# Side-chain changes in a minibinder against a sulfocyanin-like domain

Burying charged groups and exposed backbone costs them their contact with water, and a binder has to repay that loss. The site on this target, a sulfocyanin-like C-terminal domain-containing protein from Alphaproteobacteria, presented both: an acidic helix beside strands bearing small, nonpolar and charged residues. All structures and outcomes here were computed, not measured.

Target sequence: MRAFRLAFLLPLGSIALAATLSGSAMAASTVNVTLWDKGTNADMATNLGMNMGGSDMSKATMGVRAVPAAVKAGEVTFEVTNNSSETIHEMIVVPVHDAKSPLPYNEAENRVDEDAAGHLGEVSELDPGKAGALRLKLKPGKYLLFCNIPGHFANGMWTEVTVQ

Starting binder, 71 residues: MLKRIAKYKRYIRIGDDTYKVELAVYADGDFRRFYLRIFYVDLDGGIPVDEAVAAYIIDVDADGNVTVREQ

This is the structural model for those sequences.
Amino acid sequence: MRAFRLAFLLPLGSIALAATLSGSAMAASTVNVTLWDKGTNADMATNLGMNMGGSDMSKATMGVRAVPAAVKAGEVTFEVTNNSSETIHEMIVVPVHDAKSPLPYNEAENRVDEDAAGHLGEVSELDPGKAGALRLKLKPGKYLLFCNIPGHFANGMWTEVTVQ
Amino acid sequence: MLKRIAKYKRYIRIGDDTYKVELAVYADGDFRRFYLRIFYVDLDGGIPVDEAVAAYIIDVDADGNVTVREQ
């Protein structure tokens, strides 16, 4: 006996699509970046850039310090200060796809070919004592922070940040 | 081999908003590659803050075919 009591017909027109917006699921991190040097009287190395053949980073007279050096994937804000007393510095962010490969380098300009290296953004030239910030959405991976003022990358002015 | 031909940077104001638009141009023979990056530019306590909005790689091959991909 087929029950006629199919009065349980759900009104399909009453099915509301509840779009729940889960706010703030993306991680947000800050990396404090210090651009530093030992003043203009020091000789600059020429082979201390990443994978340029030099290994004695104690000879670098310029550097990039990042704290922390590892953050969660998502929104990453780099807060950058130029701690030099005399020299303009900058910070460029590129991905590291192969940790053993050198970056594309423009020998005539004595600097990284930053767009070919995968330039994601920068804090442009900062006068001594000045600050700037860069906010990026970063996938998991390794990233290089470096100064691309001529000669500075080759003098060791870079560091790696891990995004995980 | 791709060679850098030019790099341009422009600040563009739209109402109260400021954007930085960067364009880098590379060529190899008749092949062209354009790197386009757009940042929103703000001041936070007098400190400039750049926020990435978009980044594209635009290739134009010898036949004029265009491909676009996010960087």
């Amino acid at each position: 006996m087929r029950a006629f009591r199919l009065a349980f017909l759900l009104p399909l027109g009453s099915i509301a699509l509840a779009a729940t917006l889960s706010g703030s699921a993306m991680a947000a991190s800050t990396v404090n970046v210090t651009l530093w040097d030992k003043g203009t009287n020091a000789d600059m190395a020429t082979n201390l850039g990443m994978n340029m053949g030099g290994s004695d980073m104690s000879k670098a007279t310029m550097g990039v310090r990042a704290v922390p050096a590892a953050v969660k994937a998502g929104e990453v804000t780099f807060e950058v200060t130029n701690n030099s007393s005399e020299t303009i510095h900058e910070m460029i962010v590129v991905p590291v796809h192969d940790a053993k490969s050198p970056l594309p380098y423009n020998e005539a300009e004595n600097r990284v070919d930053e767009d070919a290296a995968g330039h994601l953004g920068e804090v442009s030239e900062l006068d001594p004592g000045k600050a700037g910030a860069l906010r990026l959405k970063l996938k998991p991976g390794k990233y290089l922070l470096f100064c691309n003022i001529p000669g500075h990358f080759a003098n060791g002015m870079w560091t790696e940040v891990t995004v995980q | 081999m791709l060679k850098r031909i030019a790099k341009y940077k422009r600040y563009i104001r739209i109402g109260d908003d400021t954007y930085k638009v960067e364009l880098a141009v590379y060529a190899d023979g008749d092949f062209r590659r354009f790197y386009l990056r757009i940042f929103y530019v703000d001041l936070d306590g007098g400190i400039p803050v750049d926020e990435a909005v978009a980044a594209y790689i635009i290739d134009v091959d010898a036949d004029g075919n265009v491909t676009v991909r996010e960087q």

Each round changed the baseline, the best design up to that point. Changed residues always belong to the binder.

## Round 1: Ala24→Arg, Tyr40→Arg

Ala24, in the second strand, packed against target Asp115; Tyr40 had no steady contact. With both changes in place, predicted binding improved, and they were kept. Arg24 formed salt bridges with target Glu114, Asp115 and Glu122, and binder Tyr26 gained a hydrogen bond to Asp115, while binder Arg4 and Lys7 lost their salt bridges. Arg40 made no steady contact, so charge pairing at 24 was the likelier, though unisolated, cause.

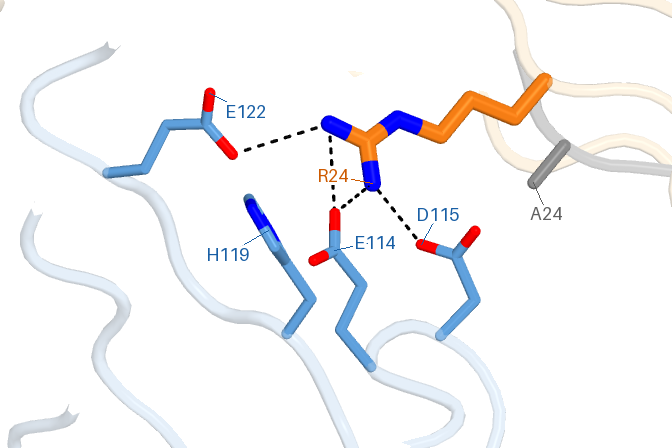
Ala24→Arg beside target Glu114, Asp115, His119 and Glu122, with the old side chain gray, the new orange and target residues blue. In every panel, a dashed line is a polar contact in that particular model; the discussion ignores those that don't recur across predictions.

## Round 2: Asp50→Glu

Asp50, in the fourth strand, made backbone hydrogen bonds with target Ala133 and Arg135. Predicted affinity rose greatly, and Glu50 entered the baseline. It made the same bonds and minor contacts elsewhere lapsed, leaving the gain unexplained.

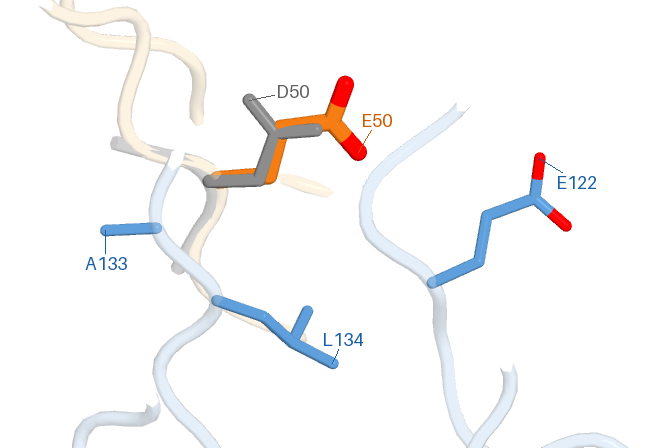
Asp50→Glu near target Glu122, Ala133 and Leu134.

## Round 3: Tyr26→Asn, Phe39→Ser, Pro48→Ile

Tyr26 packed against and hydrogen-bonded to target Asp115, Phe39 covered target Gly121, and Pro48 paired with the target backbone at Ala133. Modelled binding deteriorated sharply, with no reliable placement of the binder. Removing two aromatic rings may have left the interface underpacked.

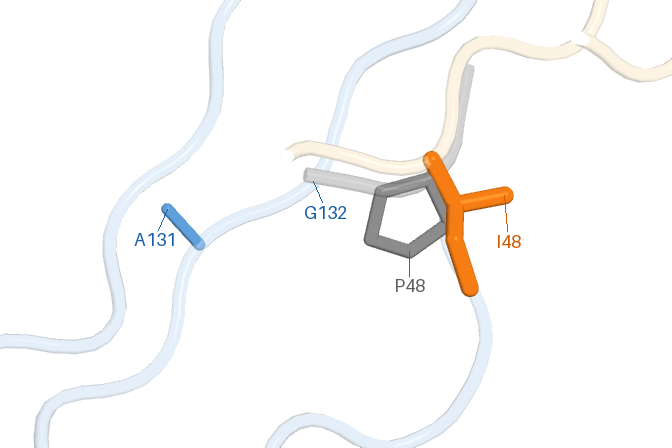
Pro48→Ile near target Ala131 and Gly132.

## Round 4: Arg40→Met, Ile47→Phe, Val49→Ile

Arg40 had no steady partner, Ile47 rested on target Ala131 and Gly132, and Val49 on Ala133. After these changes, the target was expected to be bound far worse. Phe47 additionally reached Ala133, and Ile49 reached Arg135, while Met40 stayed clear. More contact did not help, perhaps because bulk strained the paired strands.

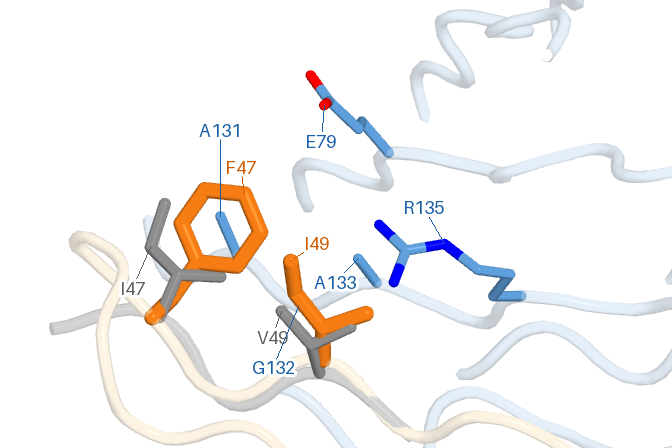
Ile47→Phe and Val49→Ile near target Glu79, Ala131, Gly132, Ala133 and Arg135.

## Round 5: Pro48→Leu

Pro48 was hydrogen-bonded, backbone to backbone, with target Ala133. The variant showed poorer predicted binding. Leu48 preserved that bond, so the contacts gave no explanation; leucine may hold the local backbone less firmly.

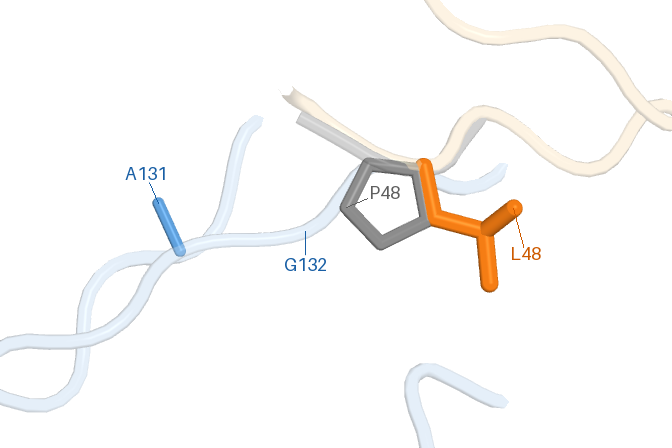
Pro48→Leu near target Ala131 and Gly132.

## Round 6: Tyr35→Trp, Gln71→Asn

Tyr35, in the third strand, lay against target Asp115, and the terminal Gln71 hydrogen-bonded to the backbone of target His119. In the model, the variant engaged the target much less strongly than the baseline, and its position was uncertain. Tryptophan may have crowded the helix, or asparagine fallen short of His119.

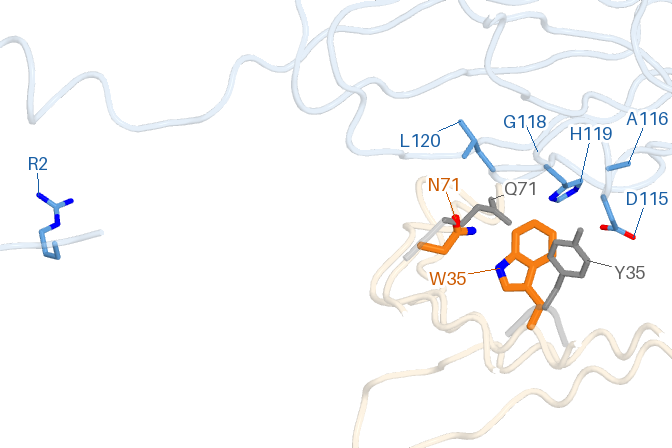
Tyr35→Trp and Gln71→Asn near target Asp115, Ala116, Gly118, His119 and Leu120.

## Round 7: Tyr35→Lys, Ala55→Trp

Tyr35 packed on target Asp115, whereas Ala55 had no steady contact. With these changes, the binder was predicted to bind far worse. No dependable complex emerged. Lysine's charge may have been a poor substitute for a well-fitted ring, or Trp55 may have been too large.

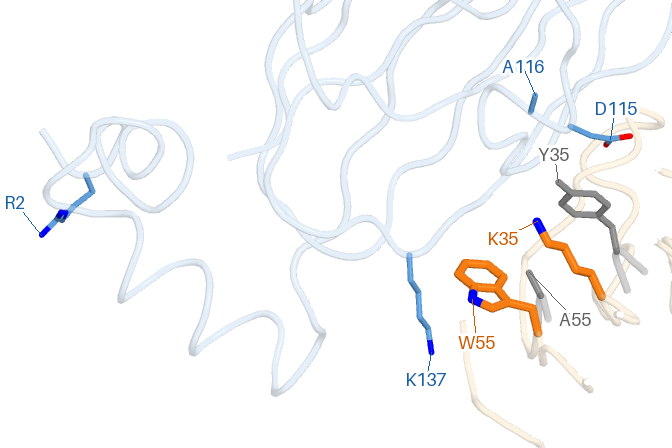
Tyr35→Lys and Ala55→Trp near target Arg2, Asp115, Ala116 and Lys137.

## Round 8: Glu50→Ala, Ala52→Glu

Glu50 paired with the target backbone at Ala133 and Arg135, and Ala52 at Arg135. Computed affinity declined steeply, leaving no trustworthy binding mode. One possibility was that Glu52 forced a charge against the nearby target leucines.

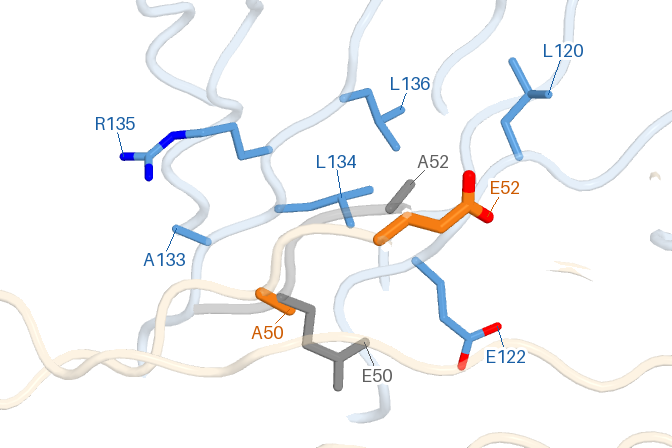
Glu50→Ala and Ala52→Glu near target Leu120, Glu122, Ala133, Leu134, Arg135 and Leu136.

## Round 9: Ile47→Tyr, Pro48→Glu

Ile47 covered target Ala131 and Gly132, and Pro48 bonded to the Ala133 backbone. Predicted binding deteriorated markedly, and the binder could not be placed with confidence. As in round 4, an aromatic at 47 accompanied a large loss, suggesting limited room, although neither round isolated it.

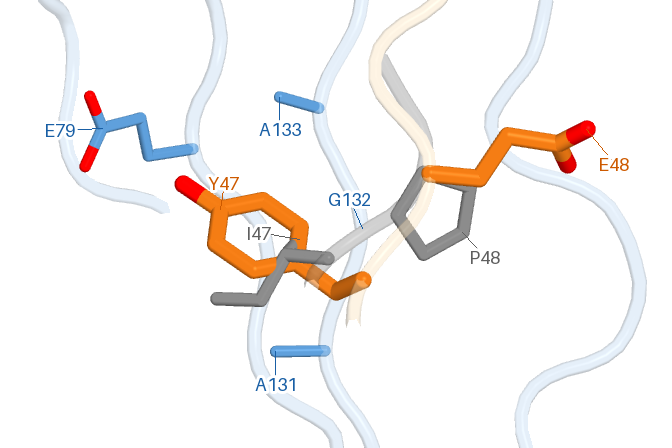
Ile47→Tyr and Pro48→Glu near target Glu79, Ala131, Gly132 and Ala133.

## Round 10: Arg24→Lys

Arg24 formed salt bridges with target Glu114 and Asp115 and packed against the latter. Following the change, the target was expected to be bound about as well as before. Lys24 reproduced these contacts, suggesting that a long cation sufficed. The baseline retained arginine.

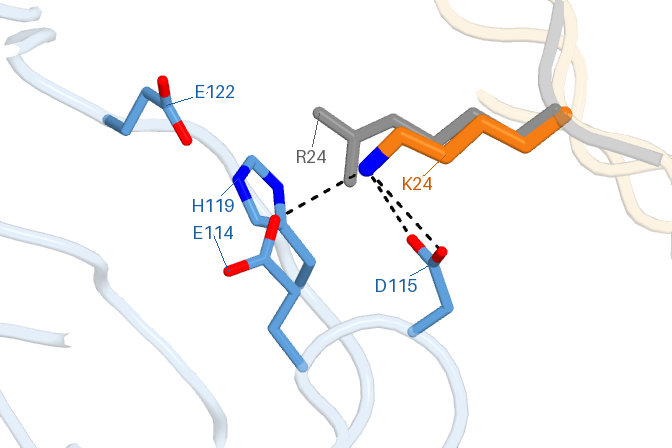
Arg24→Lys beside target Glu114, Asp115, His119 and Glu122.

## Round 11: Glu50→Ala, Glu51→Gln, Ala55→Leu

Glu50 paired with the target strand, Glu51 packed on target Arg135 close to the like-charged Glu75, and Ala55 had no steady partner. The variant showed essentially unchanged predicted binding and was not kept. Ala50 maintained the pairing, Gln51 packed without the repulsion, and Leu55 reached target Leu120. Alanine's tolerance here cast suspicion on Glu52 in round 8.

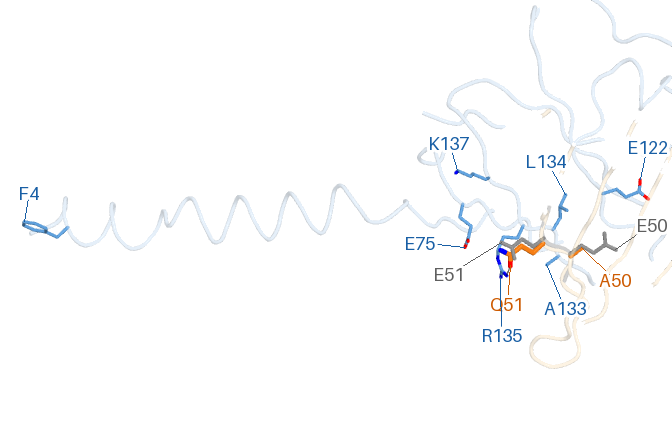
Glu50→Ala and Glu51→Gln near target Glu75, Glu122, Ala133, Leu134 and Arg135.

## Round 12: Met1→Glu, Asp42→Phe, Pro48→Ile

Met1 and Asp42 made no steady contacts; Pro48 bonded to the target backbone at Ala133. The variant was modelled to engage the target more strongly and became the baseline. Glu1 remained free, Phe42 grazed target Arg135, and Ile48 kept the backbone bond. Being β-branched, isoleucine may suit a strand better than leucine, but no change could be credited alone.

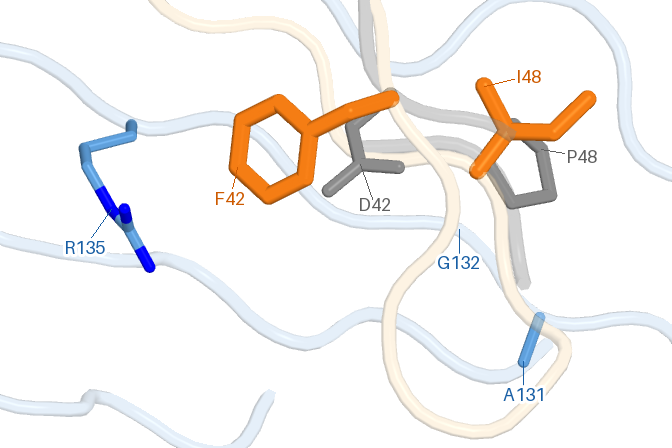
Asp42→Phe and Pro48→Ile near target Ala131, Gly132 and Arg135.

## Round 13: Val49→Pro, Glu50→Pro

Val49 packed on target Ala133, and Glu50 paired with Ala133 and Arg135. With both prolines in place, predicted binding was far worse, and no credible complex formed. Proline lacks an amide hydrogen and distorts strands, so the pairing probably broke.

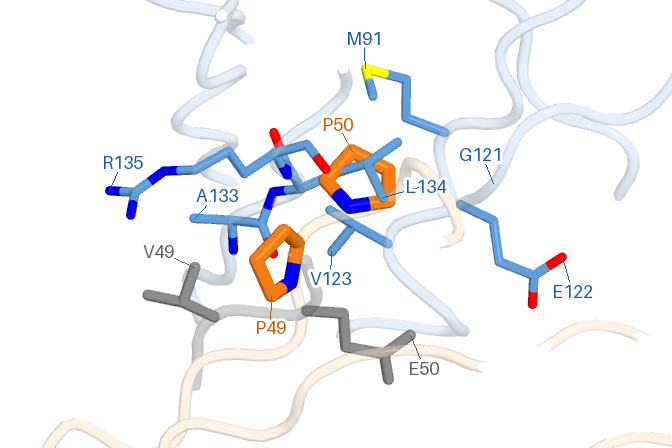
Val49→Pro and Glu50→Pro, laid onto the baseline's pose, near target Gly121, Glu122, Ala133, Leu134 and Arg135.

## Round 14: Glu50→Asp

Glu50 made backbone hydrogen bonds with target Ala133 and Arg135. On reversing round 2, computed affinity scarcely departed from the baseline, which stayed as it was. Asp50 made the same bonds. The earlier large gain thus seemed to depend on context rather than on a specific glutamate contact.

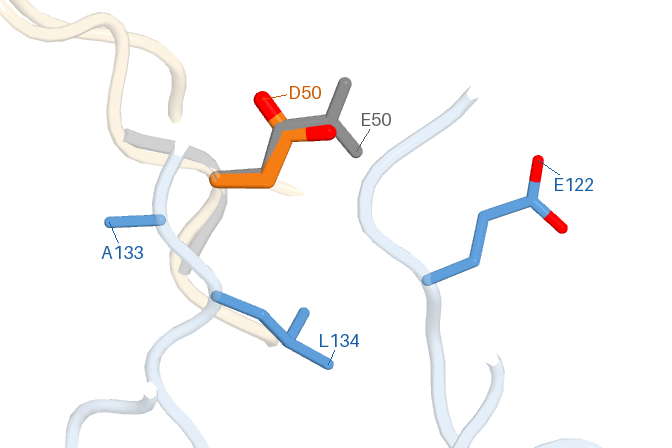
Glu50→Asp near target Glu122, Ala133 and Leu134.

## Round 15: Ile48→Val, Val49→Gln

Both residues met target Ala133, Ile48 through its backbone and Val49 by packing. Modelled binding deteriorated severely. The binder shifted, gaining contacts elsewhere; Val48 kept its bond, but Gln49 only brushed target Thr77 and Ala133. Losing a compact nonpolar contact at 49 was the likelier cause.

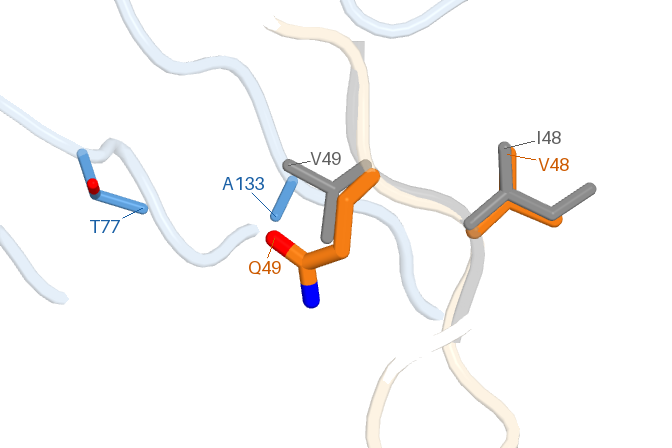
Ile48→Val and Val49→Gln near target Thr77 and Ala133.

## Round 16: Arg24→Ala, Phe42→Asp

Arg24 paired with target Glu114 and Asp115, and Phe42 lightly touched target Arg135. After these reversions, the target was expected to be bound worse. Ala24 merely packed on Asp115, and Asp42 lost contact. Binder Arg4 and Lys7 regained their salt bridges, but binder Tyr26 and Arg37 lost hydrogen bonds. This largely mirrored round 1, supporting a cation at 24, although Phe42 may also have mattered.

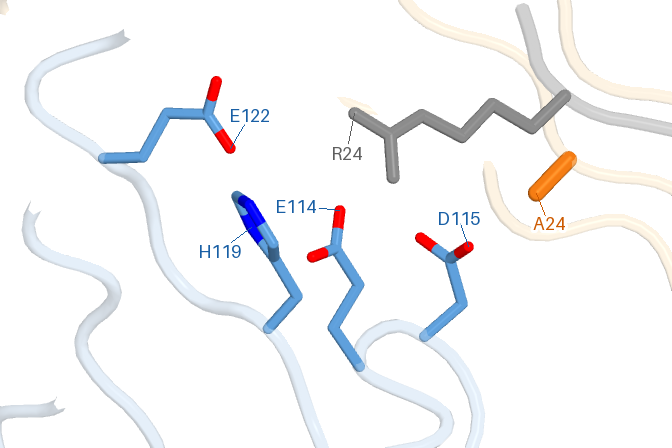
Arg24→Ala beside target Glu114, Asp115, His119 and Glu122.

## Round 17: Glu50→Ala, Glu51→Ile

Glu50 paired with the target strand, and Glu51 lay on target Arg135 near Glu75. The variant showed poorer predicted binding. Backbone bonds and packing persisted, and the repulsion from Glu75 disappeared. Comparison with round 11 hinted that these charged surroundings preferred a polar residue at 51, though other positions differed too.

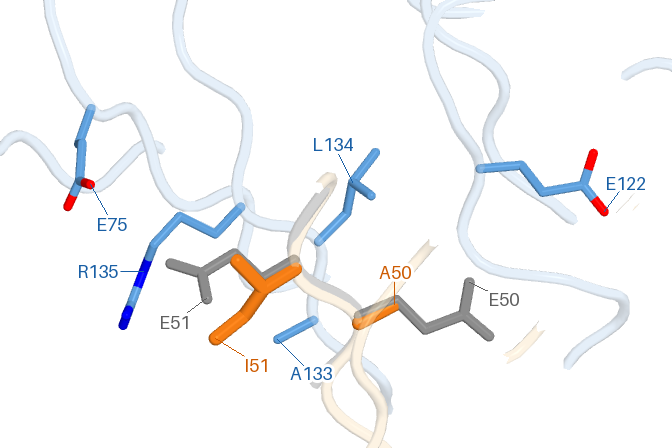
Glu50→Ala and Glu51→Ile near target Glu75, Glu122, Ala133, Leu134 and Arg135.

## Round 18: Tyr26→Phe, Glu50→Phe

Tyr26 packed against and hydrogen-bonded to target Asp115; Glu50 paired with target Ala133 and Arg135. The variant was predicted to engage the target far less strongly. Phe50 kept the backbone bonds, but Phe26 could only pack. Binder Tyr35 and Arg37 lost contacts with Asp115, and Arg24 its bridge to target Glu114. The missing hydroxyl may have unsettled this network, although bulk at 50 could have contributed.

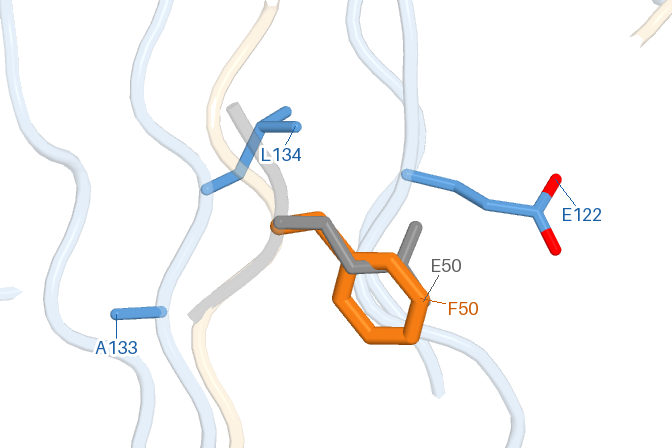
Glu50→Phe near target Glu122, Ala133 and Leu134.

## The final design

The best design came from round 12 and carried Met1→Glu, Ala24→Arg, Tyr40→Arg, Asp42→Phe, Pro48→Ile and Asp50→Glu. It was predicted to bind far better than the start, through a confidently modelled interface.

Final binder: ELKRIAKYKRYIRIGDDTYKVELRVYADGDFRRFYLRIFRVFLDGGIIVEEAVAAYIIDVDADGNVTVREQ

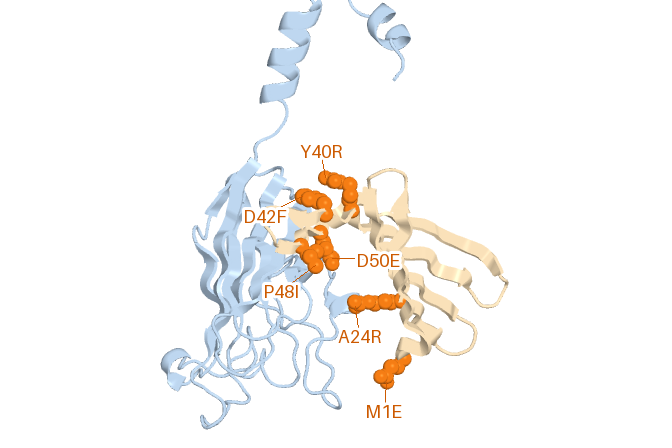
The final complex, with the target pale blue, the binder pale orange and side chains differing from the start as orange spheres.

## What the predictions favored

At the acidic helix, the predictions favored arginine or lysine at binder position 24, facing target Glu114 and Asp115. The best designs also surrounded Asp115 with binder Tyr26, Tyr35 and Arg37, laid Phe39 over target Gly121, and reached the target His119 backbone with Gln71.

Along the target strand from Ala131 to Arg135, they favored unbroken backbone pairing through binder positions 48, 50 and 52, with compact nonpolar Ile47 and Val49. Position 48 accommodated proline or isoleucine, 50 glutamate, aspartate or alanine, and 51 appeared to suit a polar side chain.

Leucine at 48 was disfavored on its own. Other warnings came from combined changes and were less certain: replacing the binder's interface aromatics, adding a ring at 47, making 49 larger or polar, putting a charge at 52, or introducing prolines at 49 and 50.